Target, an XRE-family transcriptional regulator from Kyrpidia (possibly a single domain of it): MTGLTRLEILRRARGWTQTDVSRMIGVSGGLISHIERRVRSSYPKLRRALSELYGVPEESLFDDLGMARLIDAEALRRLAG

Starting antibody Fv, with heavy (H:) and light (L:) chains each numbered sequentially: VH: EVQLQESGPSLVKPSQTLSLTCSVTGDSVTKQVRNWIRKFPGNKLEYMGYILPLGGTGYNPSLESRISITRDTSKNQYYLQLNSVTTEDTATYFCARENLEYGIDYWGQGTTLTVSS VL: QAVVTQESALTTSPGETVTLTCRSSTGAVTTSNGPNWVQEKPDHLFTGLIGGTSNRVPGVPARFSGSLIGDKAALTITGAQTEDEAIYFCALDYSGLWVFGGGTKLTVL

Every structure and binding outcome described here was predicted computationally, and none was measured.

In the first trial, H:p.Leu54Ile in CDR-H2 was predicted to weaken binding greatly. H:Leu54 had rested against the target's helical residues Glu52 and Leu53, whereas the isoleucine variant could not be placed reliably on the target. Branching closer to the backbone may have spoiled the fit, and the starting sequence remained the working design.

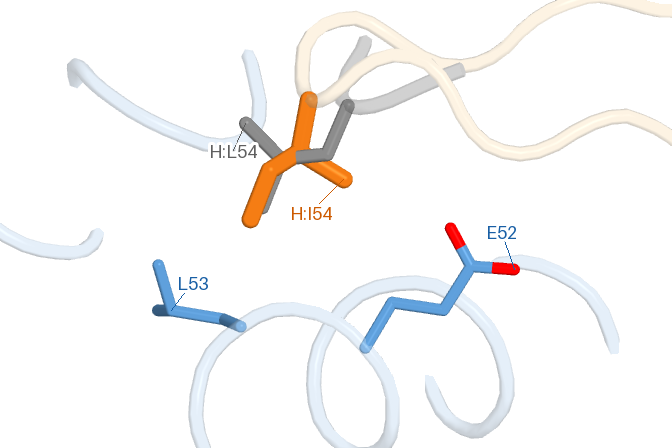
H:p.Leu54Ile beside target Glu52 and Leu53, with the old side chain gray, the new one orange and the target's residues blue. Only one of the repeated predictions is pictured each time, with dashes for its possible hydrogen bonds; only those that persist from model to model count as bonds in the text.

L:p.Gly52Met, in CDR-L2, came out ahead in the prediction. Glycine had only grazed Tyr43 in a target loop, but methionine lay against it, probably because a long, flexible, nonpolar side chain could reach the aromatic ring. The swap entered the working design.

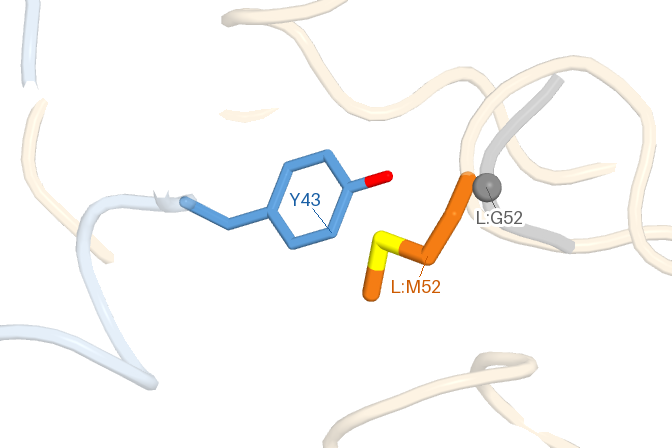
L:p.Gly52Met with target Tyr43.

H:p.Leu100Gly, in CDR-H3, was predicted to be very harmful. Leucine had nestled against the target's helical Lys45 and Leu46, while glycine merely brushed Tyr43. H:Asn99 also lost its hydrogen bond to the target's Gly26 backbone, and H:Glu101 lost its Val27 contact and its bond to the Ser28 backbone. The leucine thus seemed to brace the surrounding loop, and it was retained.

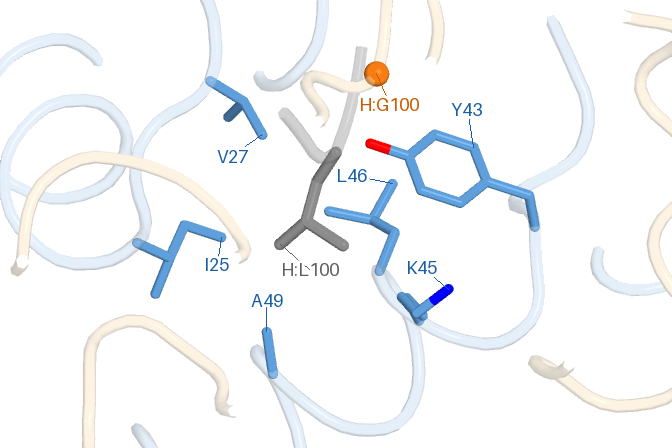
H:p.Leu100Gly with target Ile25, Val27, Tyr43, Lys45, Leu46 and Ala49.

The next trial, H:p.Pro53Gln in CDR-H2, was predicted to improve binding. Glutamine preserved proline's contact with target Ile25 and added a hydrogen bond to that residue's backbone. Proline has no hydrogen-bond donor, so this added polar contact plausibly explained the gain. The swap was carried forward.

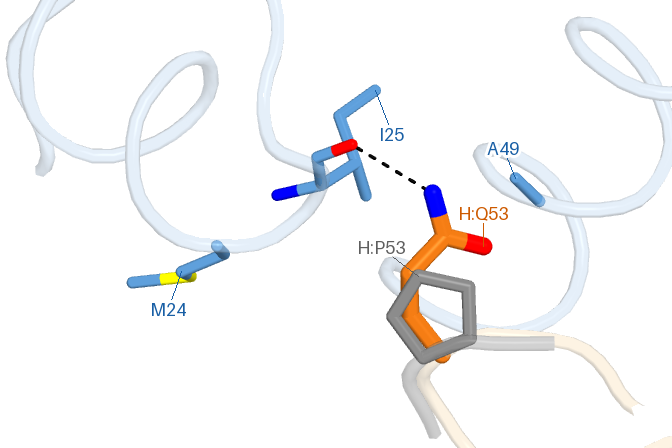
H:p.Pro53Gln with target Met24, Ile25 and Ala49.

With H:p.Glu101Pro, in CDR-H3, the design came out far behind in the prediction. Glutamate had lain against target Val27 and Leu31 and hydrogen-bonded to both the backbone and the side chain of Ser28. The variant had no dependable bound structure, perhaps because proline removed those polar groups and constrained the loop. It was discarded.

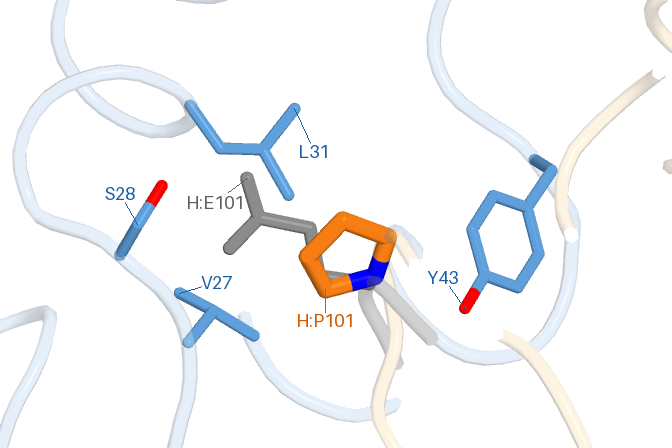
H:p.Glu101Pro with target Val27, Ser28, Leu31 and Tyr43.

Together, H:p.Leu52Glu in CDR-H2 and L:p.Met52Leu were predicted to impair binding severely. H:Leu52 had contacted target Lys45 and Arg48, and L:Met52 had covered Tyr43, but the variant's placement was uncertain. A partly buried charge near the target's own Glu52, or leucine's shorter reach, could have been responsible. The trial did not separate the two, and neither was kept.

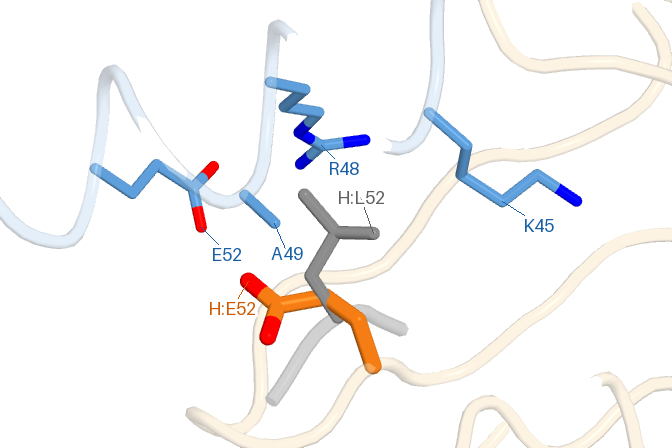
H:p.Leu52Glu with target Lys45, Arg48, Ala49 and Glu52.

H:p.Glu101Asn was predicted to weaken binding. Asparagine retained the target Val27 contact and the bond to the Ser28 backbone, but lost Leu31 and the bond to the Ser28 side chain. The shorter, neutral amide apparently did only part of glutamate's job, so glutamate stayed.

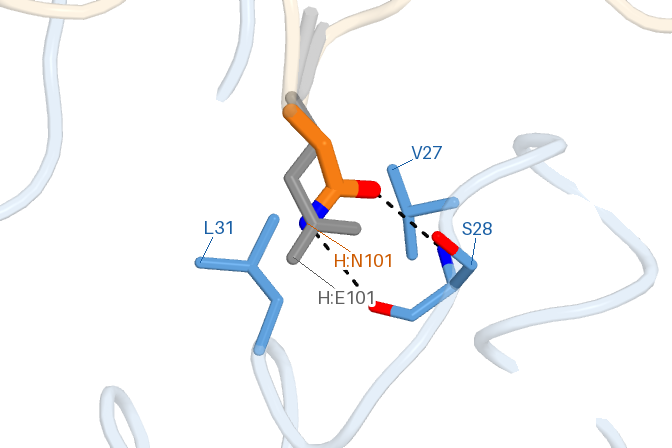
H:p.Glu101Asn with target Val27, Ser28 and Leu31.

In CDR-H1, H:p.Lys31Trp was predicted to be harmful. Lysine had skimmed target Arg23, Ile25 and Gly26, whereas tryptophan sat firmly against Gly26. These contacts did not explain the setback, and the swap was dropped.

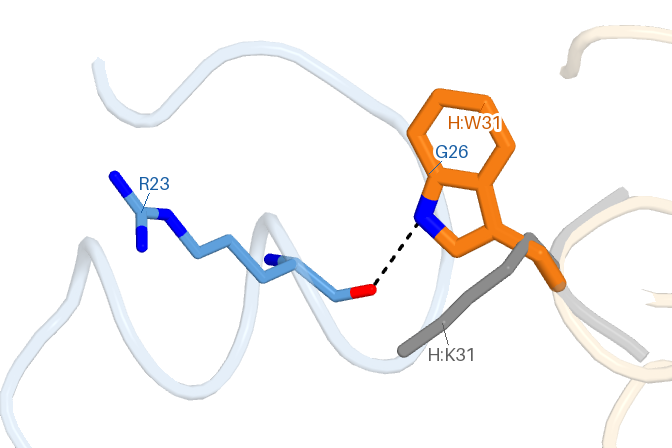
H:p.Lys31Trp with target Arg23 and Gly26.

Pairing H:p.Gln32Asn in CDR-H1 with L:p.Met52Gly was predicted to weaken binding sharply. Glutamine had lain against target Gly26 and hydrogen-bonded to its backbone; asparagine, one methylene shorter, only brushed Ile25 and Gly26. The return to glycine also gave up the Tyr43 contact gained earlier. Both losses may have contributed, and the pair was rejected.

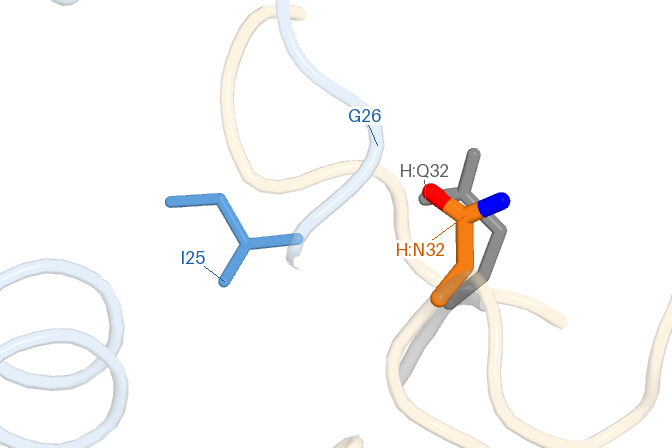
H:p.Gln32Asn with target Ile25 and Gly26.

H:p.Glu101Ile came out far behind in the prediction. Isoleucine still touched target Val27, but lost Leu31 and the hydrogen bonds to Ser28, while H:Gln32 and H:Asn99 lost theirs to the Gly26 backbone. New contacts from H:Leu54 to target Glu52 and from H:Leu100 to Val27 did not compensate. A nonpolar side chain seemed unable to sustain this polar network, and it was not adopted.

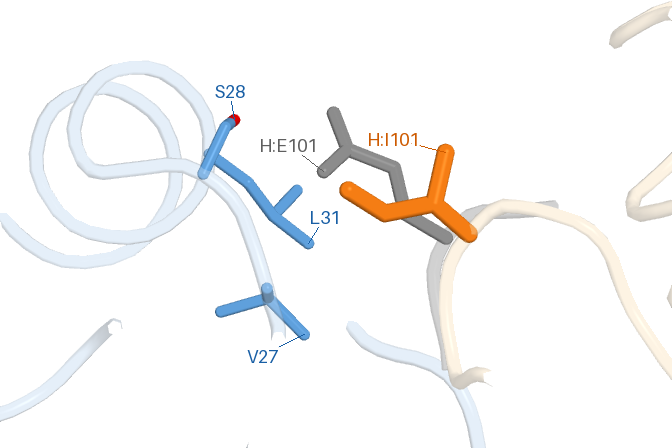
H:p.Glu101Ile with target Val27, Ser28 and Leu31.

A large impairment of binding was predicted for H:p.Tyr50Arg, in CDR-H2. Tyrosine had lain along target Lys45 and Arg48 and hydrogen-bonded to the latter. Arginine yielded no trustworthy complex, possibly because it replaced an aromatic ring with a positive charge beside two basic residues. Tyrosine remained in the working design.

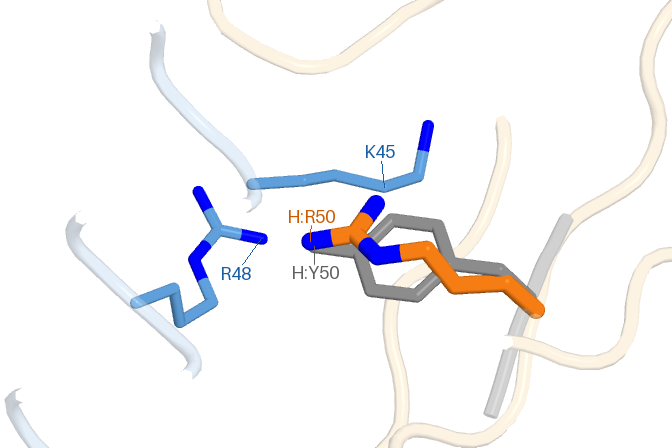
H:p.Tyr50Arg with target Lys45 and Arg48, the variant laid onto the earlier design's pose.

The combination of H:p.Gln32Leu and H:p.Leu100Phe was predicted to be very harmful. H:Leu32 still touched target Gly26 but made no hydrogen bond to it. H:Phe100 added Val27 and Ala49 to leucine's contacts with Tyr43, Lys45 and Leu46, yet lost a backbone hydrogen bond to Tyr43. The H:Asn99 bond to Gly26 and the H:Glu101 contact with Val27 also disappeared. Broader nonpolar contact apparently failed to repay the lost bonds, although neither swap could be blamed alone. Both were dropped.

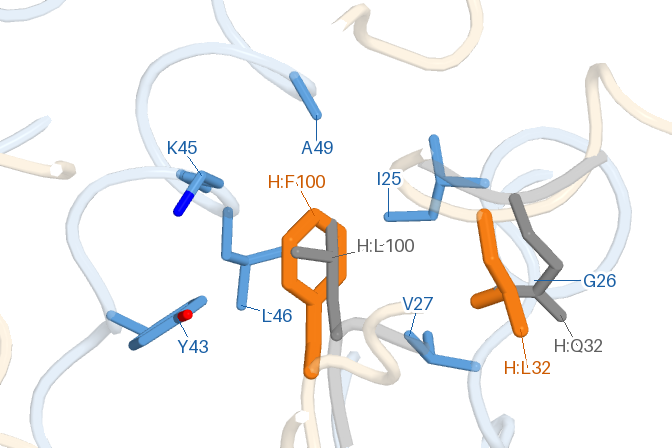
H:p.Leu100Phe and H:p.Gln32Leu with target Ile25, Gly26, Val27, Tyr43, Lys45, Leu46 and Ala49.

In CDR-L3, L:p.Leu97Pro with L:p.Trp98Asp was predicted to strengthen binding. Neither residue at L:97 touched the target consistently, but aspartate formed a salt bridge with target Lys45, which tryptophan had only grazed. H:Leu52 gained contact with target Ala49, and L:Thr31 and L:Ser32 gained hydrogen bonds to Ser41 and the Leu65 backbone, respectively, while H:Val33 and H:Tyr47 let go of Lys45. Charge pairing was a plausible cause, though proline might also have shaped the loop. Both swaps joined the working design.

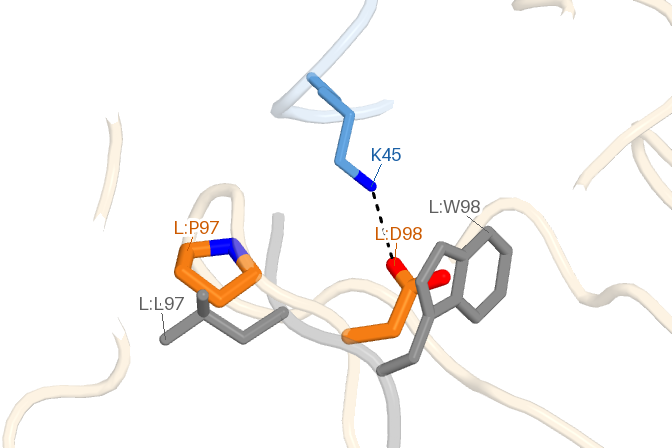
L:p.Trp98Asp and L:p.Leu97Pro with target Lys45.

H:p.Gly58Ala in CDR-H2 and L:p.Ser32Thr in CDR-L1 were together predicted to be harmless, though no real help. Alanine, like glycine, hardly reached target Arg48, and threonine traded serine's bond to the Leu65 backbone for nonpolar contact. Target Lys45 regained its bond with H:Tyr47 but lost the L:Asp93 salt bridge and L:Gly96 hydrogen bond, while L:Met52 settled against Arg40 and L:Ser95 against Pro44. These exchanges seemed to cancel, and neither swap was kept.

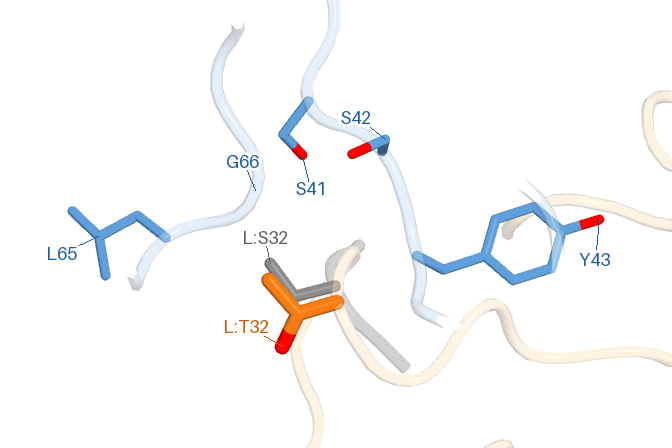
L:p.Ser32Thr with target Ser41, Ser42, Tyr43, Leu65 and Gly66.

L:p.Tyr94Val, in CDR-L3, left predicted binding about the same. Both side chains made only glancing contact with target Pro44, suggesting that the ring contributed little. The working design was unchanged.

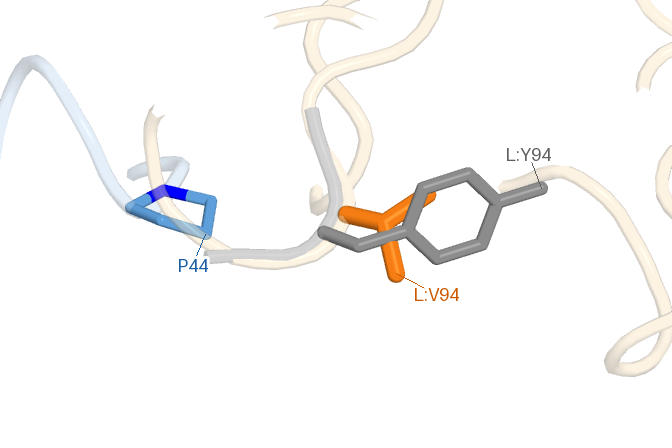
L:p.Tyr94Val with target Pro44.

L:p.Gly96Ser, in the same loop, came out roughly level in the prediction. Glycine's backbone had hydrogen-bonded to target Lys45, whereas serine made no lasting contact. A new contact between L:Ser95 and target Pro44 may have offset the loss. The swap was not taken up.

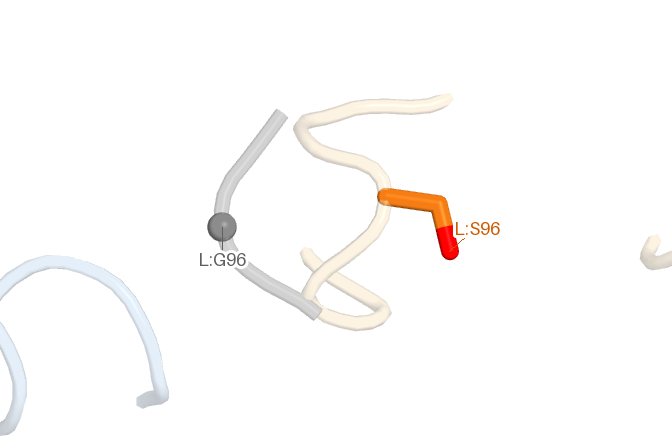
L:p.Gly96Ser, with the old binder laid onto the new pose and no target residue close enough to be drawn.

H:p.Glu101Trp was predicted to impair binding heavily. Tryptophan lay against target Ser28, Leu31 and Arg40, but lost Val27 and glutamate's hydrogen bonds to Ser28. H:Gly55 gained a backbone bond to target Glu52, while H:Leu52 left Ala49 and L:Met52 lost its backbone bond to Arg40. Bulk seemed a poor substitute for hydrogen bonding, and glutamate was retained.

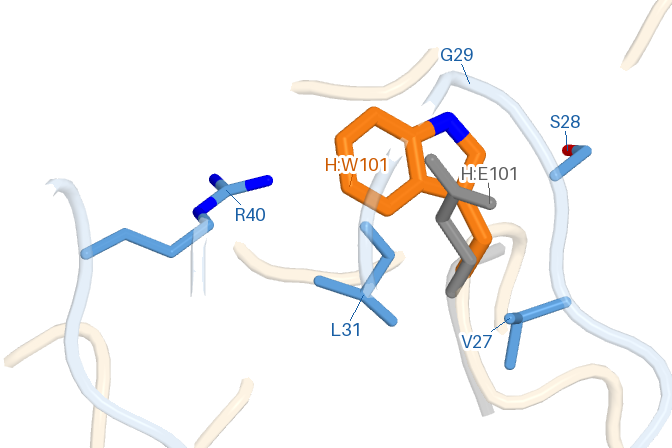
H:p.Glu101Trp with target Val27, Ser28, Gly29, Leu31 and Arg40.

The best design carried H:p.Pro53Gln, L:p.Gly52Met, L:p.Leu97Pro and L:p.Trp98Asp. It came out far ahead of the start in the prediction, with a confidently modelled interface.

Final design: VH: EVQLQESGPSLVKPSQTLSLTCSVTGDSVTKQVRNWIRKFPGNKLEYMGYILQLGGTGYNPSLESRISITRDTSKNQYYLQLNSVTTEDTATYFCARENLEYGIDYWGQGTTLTVSS VL: QAVVTQESALTTSPGETVTLTCRSSTGAVTTSNGPNWVQEKPDHLFTGLIGMTSNRVPGVPARFSGSLIGDKAALTITGAQTEDEAIYFCALDYSGPDVFGGGTKLTVL

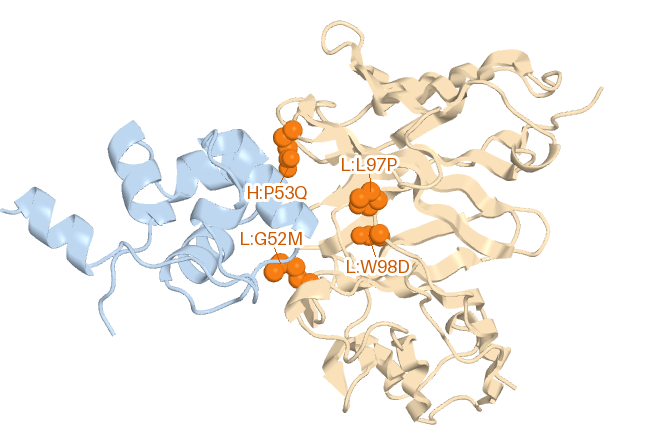
The whole final complex, with the target pale blue, the binder pale orange and the side chains that differ from the start as orange spheres.

Overall, the predictions favored acidic side chains around target Lys45, supplied by H:Glu98, L:Asp93 and L:Asp98, and hydrogen-bonding partners along Ile25 to Ser28, supplied by H:Gln53, H:Gln32, H:Asn99 and H:Glu101. Glutamate at H:101 outperformed every replacement tried, and asparagine, which kept a bond to Ser28, lost the least. The favored design also had well-fitted nonpolar side chains: L:Met52 on Tyr43, H:Leu100 on Lys45 and Leu46, and H:Leu52 and H:Leu54 along the helix from Arg48 to Leu53, with the aromatic H:Tyr50 beside Lys45 and Arg48.

The predictions disfavored a positive charge at H:50, isoleucine at H:54, glycine at H:100, tryptophan at H:31, and proline or hydrophobic residues at H:101. Replacing H:Gln32 or H:Leu52 also fared poorly, but was tested only in pairs. The swaps tried at H:58, L:32, L:94 and L:96 were tolerated without a predicted gain.